Q: The target is a carrier domain-containing protein from Candidatus Gottesmanbacteria: MDNYKAVKKILSDKFGVSDENITPEADLTGDLNLANLEINDLMALIAREFKLTFSDTDTISPQTVNDLLDIIEEFGEGI

The starting design is a 93-residue minibinder: SEAERFVEEVKEEVRAIVDRAENENLSVEELKALREEVLRIADEADARVKRMLNETDDPEEKAEIREAHHEVRKFLYKSYRRIVQIIREKESQ

Backbone model:
Amino acid sequence: MDNYKAVKKILSDKFGVSDENITPEADLTGDLNLANLEINDLMALIAREFKLTFSDTDTISPQTVNDLLDIIEEFGEGI
Amino acid sequence: SEAERFVEEVKEEVRAIVDRAENENLSVEELKALREEVLRIADEADARVKRMLNETDDPEEKAEIREAHHEVRKFLYKSYRRIVQIIREKESQ
């Protein structure tokens, strides 16, 4: 599955973000209006959906949709 | 271009940090300081991109700057992860 398509679905289905506002460059707080608690919930969902293992100190806090995609790529299973 | 120089400058600085982490047999405390330096560089890169975007109205130049920003943040995630891996390996000894 295209990671971008999967992330868009999570944002729209779980957080009510309008699909037309979702672009790779979209700022999670400024463009998508996610609160910090919602970004924490989003990261937990992404970790579960993509089977990622990390803690708060394992990655740089995401600011944009591209950051989410980069985290998935860098912390994705290599097994 | 300014976007290309931005990418090169950030990558050079971060590569030096990762090279130290990999090759100098640093303590966990020193490695954590390098990890925090990468975070500082990430914040500075974000601020620099904001300034570059505010200094142009050209859509193609803006697109180049955004692509450069993405390339830089991707490199930062990779480099940060590498330092975290080294810390974890040293802590498991």
């Amino acid at each position: 599955m295209d990671n971008y398509k999967a992330v868009k679905k999570i944002l729209s289905d779980k957080f009510g973000v309008s699909d037309e506002n979702i672009t790779p460059e979209a700022d999670l707080t400024g463009d998508l209006n996610l609160a910090n608690l919602e970004i924490n919930d989003l990261m937990a969902l992404i970790a579960r959906e993509f089977k990622l293992t990390f803690s708060d100190t394992d990655t740089i806090s995401p600011q944009t949709v591209n950051d989410l995609l980069d985290i998935i790529e860098e912390f994705g299973e290599g097994i | 271009s300014e976007a290309e120089r931005f990418v090169e400058e950030v990558k050079e600085e971060v590569r030096a940090i990762v090279d130290r982490a990999e090759n100098e047999n640093l303590s966990v405390e020193e490695l954590k300081a390098l990890r925090e330096e990468v975070l500082r560089i990430a914040d500075e890169a974000d601020a620099r991109v904001k300034r570059m975007l505010n200094e142009t109205d050209d859509p193609e130049e803006k697109a180049e700057i955004r692509e450069a920003h993405h390339e830089v943040r991707k490199f930062l995630y990779k480099s940060y992860r590498r330092i975290v891996q080294i810390i974890r390996e040293k802590e498991s000894q």

What is the site like?

A: It spans target S55 to I60, Q63, a helical face bearing N66, D67, D70, I71, E74 and F75, and a loop residue, E25. All structures and outcomes here come from comparing computer predictions, not from measurements.

Q: Should I prioritize R66K with Y77R when choosing binders to make?

A: Yes, predicted binding rises, and this becomes the running best. The start has no reliable placement on the target. Now R77, on binder helix 3, forms salt bridges with target D67, D70 and E74 and rests against I71. K66 makes no steady contact, so arginine meeting that acidic cluster is the likelier cause, though the substitutions come together.

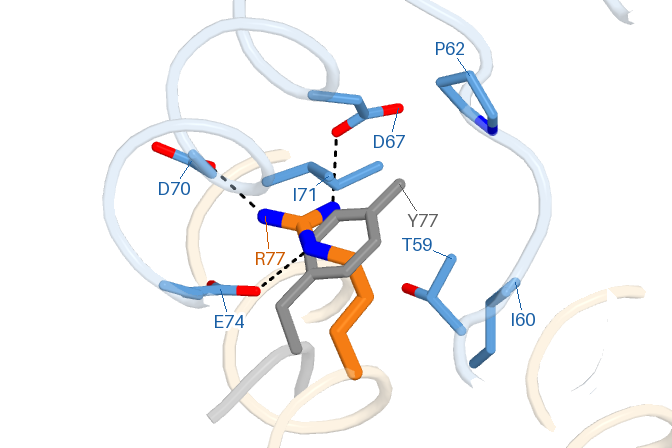
Y77R is shown near D67, D70, I71 and E74, with the old side chain gray, the new one orange and target residues blue. Each close-up shows one of several predicted models, with close polar atoms joined by dashes; some don't hold up in repeat predictions, and the text doesn't count them.

Q: Does binding survive H70R intact?

A: Yes, it is predicted to improve, and the substitution is kept. Histidine on helix 3 hydrogen-bonds to target D70; arginine makes a salt bridge there and still touches target N66. Its more dependable positive charge probably suits the aspartate.

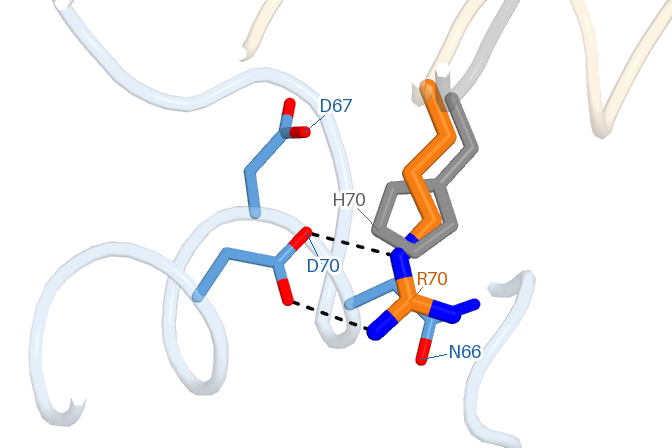
H70R is shown beside target N66, D67 and D70.

Q: Would R77H with R81L strengthen the binder's grip?

A: No, the modelled grip weakens greatly, and the running best stands. R77 had bridged three target acids and R81 had leaned on target F75; the variant has no dependable pose. Removing two positive charges may be why.

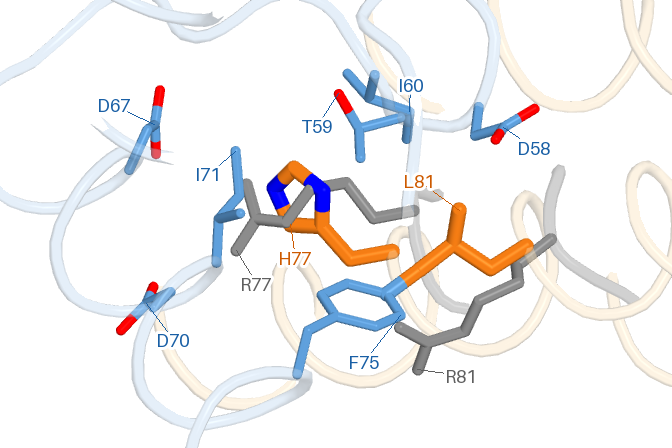
R77H and R81L are shown with target D67, D70, I71 and F75.

Q: Tell me plainly whether L39E, R73K and K74H together help or harm.

A: They harm predicted binding badly. On helix 2, E39 only grazes target I60, where leucine had packed. K73 keeps the bridge to target D67 but loses S61 and Q63, while H74 trades target D70 for a faint touch on E74. A charge beside nonpolar I60 looks unfavorable, but no single culprit is isolated.

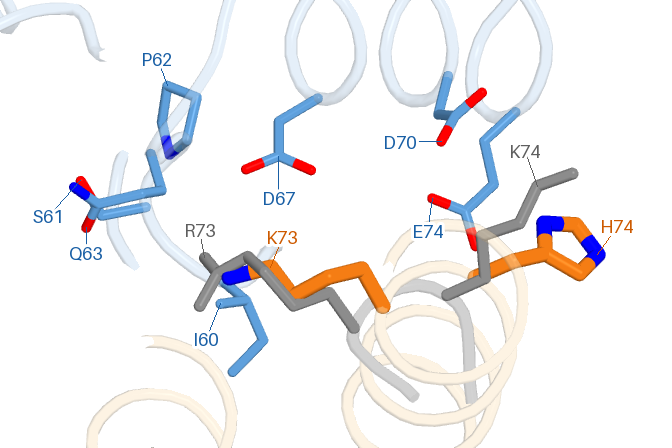
R73K and K74H are shown with target S61, Q63, D67, D70 and E74.

Q: Does a design with R70E, R73M and Y80G deserve priority?

A: No, expected binding falls sharply, leaving no trustworthy placement. The arginines had paired with target D70 and D67, and Y80 had covered target T57 to I60. Charge repulsion, lost packing and a helix-loosening glycine could all contribute.

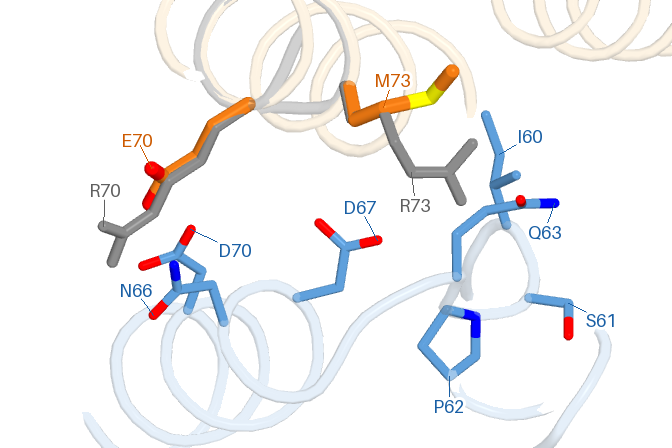
R73M and R70E are overlaid on the earlier pose near target Q63, N66, D67 and D70.

Q: Does binding hold up under R73N, K74R and Y80N?

A: Yes, it improves in the prediction, and all three are carried forward. N73 hydrogen-bonds to target D67 in place of a salt bridge, while R74 adds a bridge to target D70, which lysine had simply touched. N80 covers less than tyrosine but retains target I60 and the hydrogen bond to T57's backbone. Binder R35 also reaches T57, and binder K66 meets target E25. The credit belongs to the whole step.

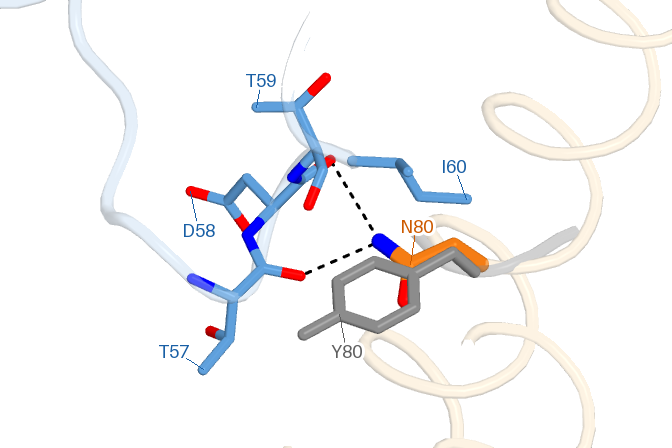
Y80N is shown beside target T57, D58, T59 and I60.

Q: Would L39W, R74T and R81S tighten the grip?

A: No, the computed grip is far weaker, with no convincing pose. The step removes arginines that bridged target D70 and E74, and tryptophan may be too bulky where leucine met target I60.

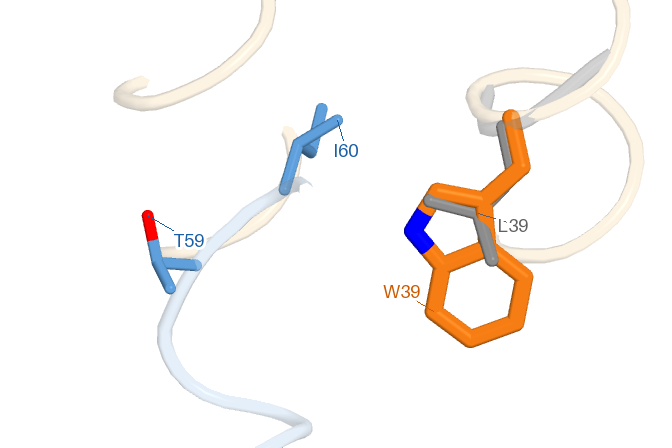
L39W is overlaid on the earlier pose beside target T59 and I60.

Q: Does L39M with K66E help or harm?

A: It harms predicted binding severely, and the placement becomes uncertain. L39 had touched target I60, and K66 target E25. Glutamate might repel E25, but methionine's part cannot be separated out.

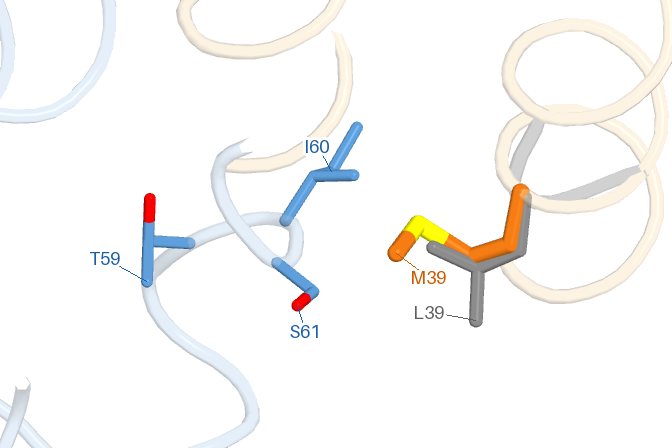
L39M is overlaid on the earlier pose near target T59, I60 and S61.

Q: Should I prioritize R70H?

A: No, modelled binding drops steeply. Histidine still touches target N66 and D70, but a hydrogen bond replaces the salt bridge to D70, and binder R81 loses its bridge to target E74. This reversal supports the idea that charge matters at binder position 70.

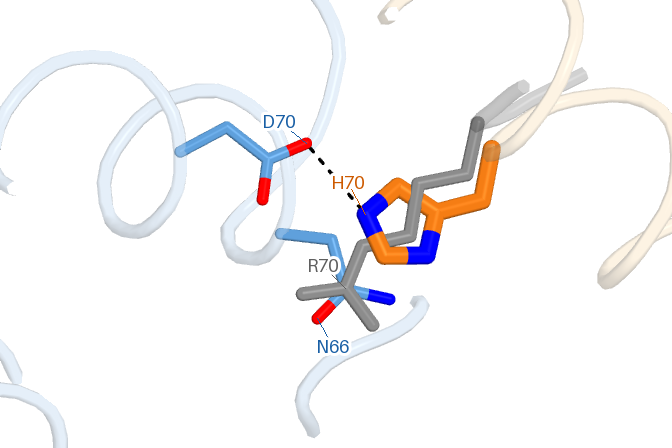
R70H is shown beside target N66 and D70.

Q: Does binding survive R77A intact?

A: No, it is predicted to weaken greatly, with no reliable pose. Alanine cannot replace arginine's bridges to target D67, D70 and E74 or its packing against I71. As a lone substitution, it points to R77 as an anchor.

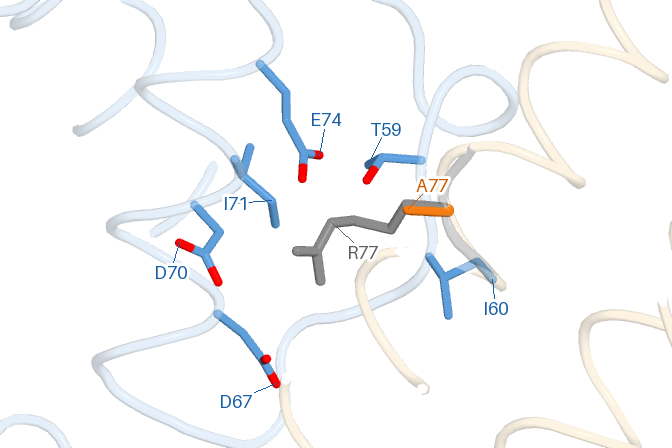
R77A is overlaid on the earlier pose near target D67, D70, I71 and E74.

Q: Would R35S strengthen the hold on the target?

A: No, the expected hold is much weaker, and the docking becomes doubtful. From helix 2, R35 had lain against target T57 and hydrogen-bonded to its backbone. Serine is probably too short to do the same.

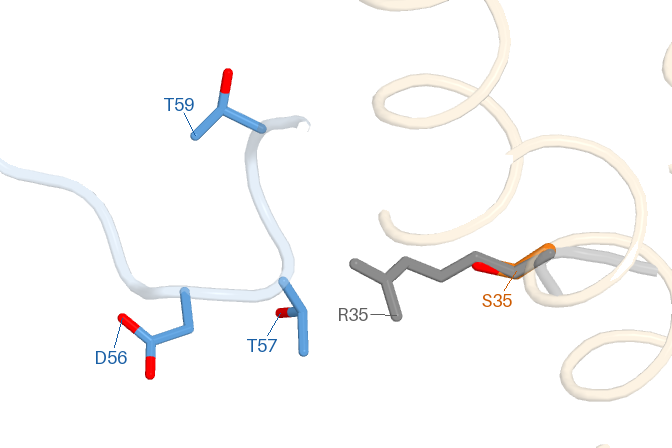
R35S is overlaid on the earlier pose near target D56, T57 and T59.

Q: Plainly, does R77M with R81N help or harm?

A: It does great harm to computed binding, and no credible pose emerges. Methionine is long but neutral, so it cannot reproduce R77's three salt bridges, and asparagine forfeits R81's bridge to target E74.

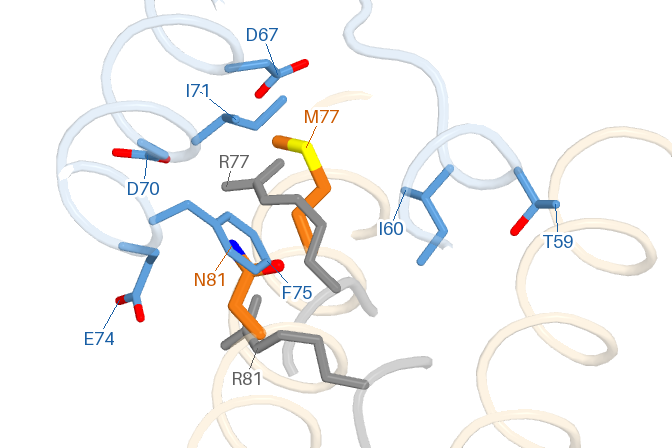
R77M and R81N are shown with target D67, D70, E74 and F75.

Q: Is D46N worth prioritizing?

A: Yes, predicted binding rises, and it joins the running best. Both side chains on helix 2 touch and hydrogen-bond to target Q63, and binder H69 now contacts Q63 too. Shedding a negative charge near an acidic target may help, since the contacts change little.

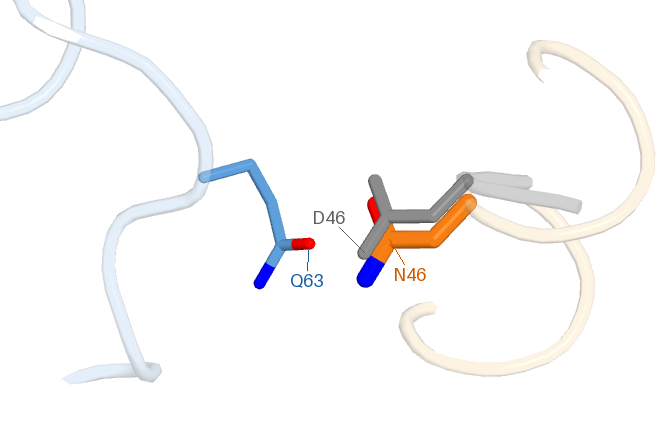
D46N is shown beside target Q63.

Q: Does binding come through R70P intact?

A: No, it weakens in the prediction. Proline only brushes target N66 and D70, loses the salt bridge and may strain helix 3. New contacts, including a bridge from binder K50 to target D27, apparently fail to compensate. The contacts leave unclear why proline costs less than histidine does.

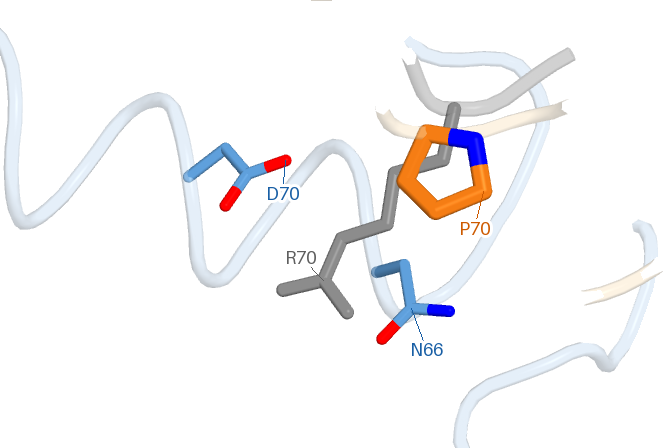
R70P is shown beside target N66 and D70.

Q: Would H69L with R81N firm up the grip?

A: No, the modelled grip is far weaker and the pose unreliable. H69 had touched target Q63, while R81 had bridged target E74 and rested on F75. Every step replacing R81 fares badly, but none changes it alone.

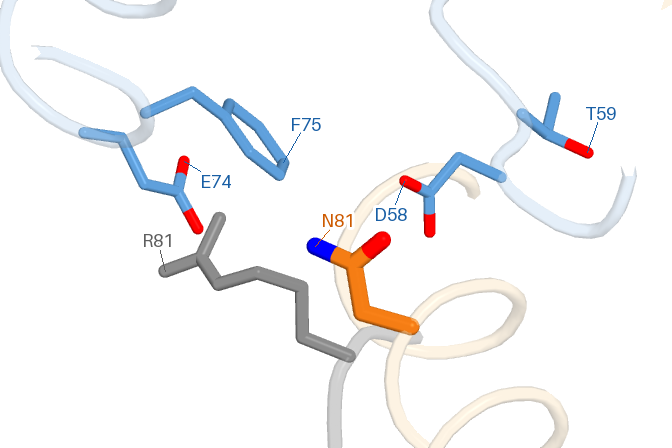
R81N is shown with target D58, T59, E74 and F75.

Q: Tell me whether R70E, V84M and R88M help or harm.

A: They harm predicted binding greatly, leaving no settled placement. An acid replaces the arginine facing target D70, methionine alters the side chain against target T57, and R88's links to target S55 and D58 are given up. Poorer charge matching is a plausible cause.

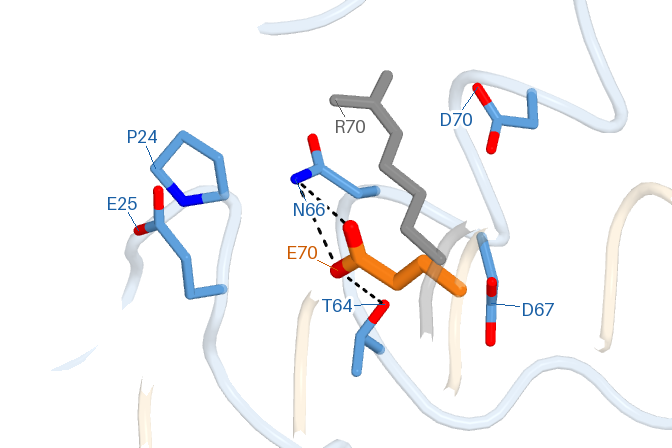
R70E is shown with target E25, N66, D67 and D70.

Q: Should I give R35E priority?

A: No, expected binding falls. Glutamate scarcely reaches target T57 and loses arginine's hydrogen bond to its backbone. The contacts do not explain why this costs less than serine does.

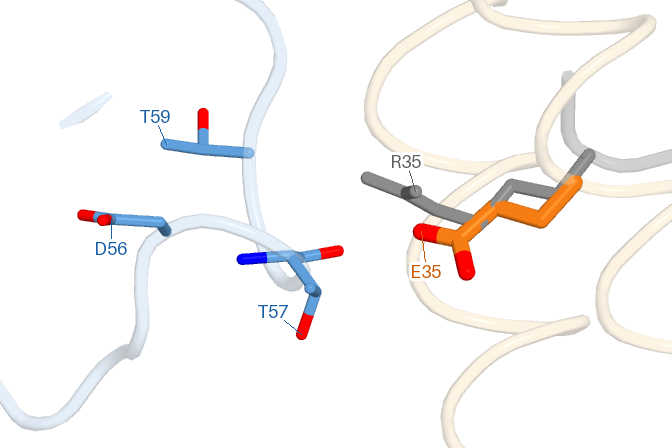
R35E is shown beside target D56, T57 and T59.

Q: Which design comes out best overall?

A: The one carrying D46N, R66K, H70R, R73N, K74R, Y77R and Y80N. It has a confidently modelled interface and far better predicted binding than the start: SEAERFVEEVKEEVRAIVDRAENENLSVEELKALREEVLRIADEANARVKRMLNETDDPEEKAEIKEAHREVNRFLRKSNRRIVQIIREKESQ

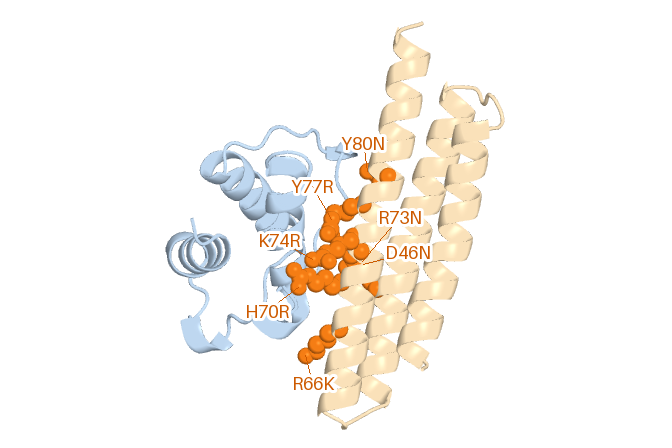
The final complex shows the target in pale blue and the binder in pale orange, with side chains that differ from the start as orange spheres.

Q: What does this target want from a binder?

A: The predictions favor arginines along helix 3 facing target D67, D70 and E74. The evidence is clearest for binder R77 and R70; support for R74 and R81, and for R88 opposite target D58, comes only from combined steps. On helix 2, they favor R35 reaching target T57 and neutral N46 at target Q63. Asparagines can supply hydrogen bonds at binder positions 73 and 80, and leucine at 39 appears to suit target I60. They disfavor neutralizing or shortening those arginines, putting proline at binder position 70, and adding acids opposite this already acidic surface.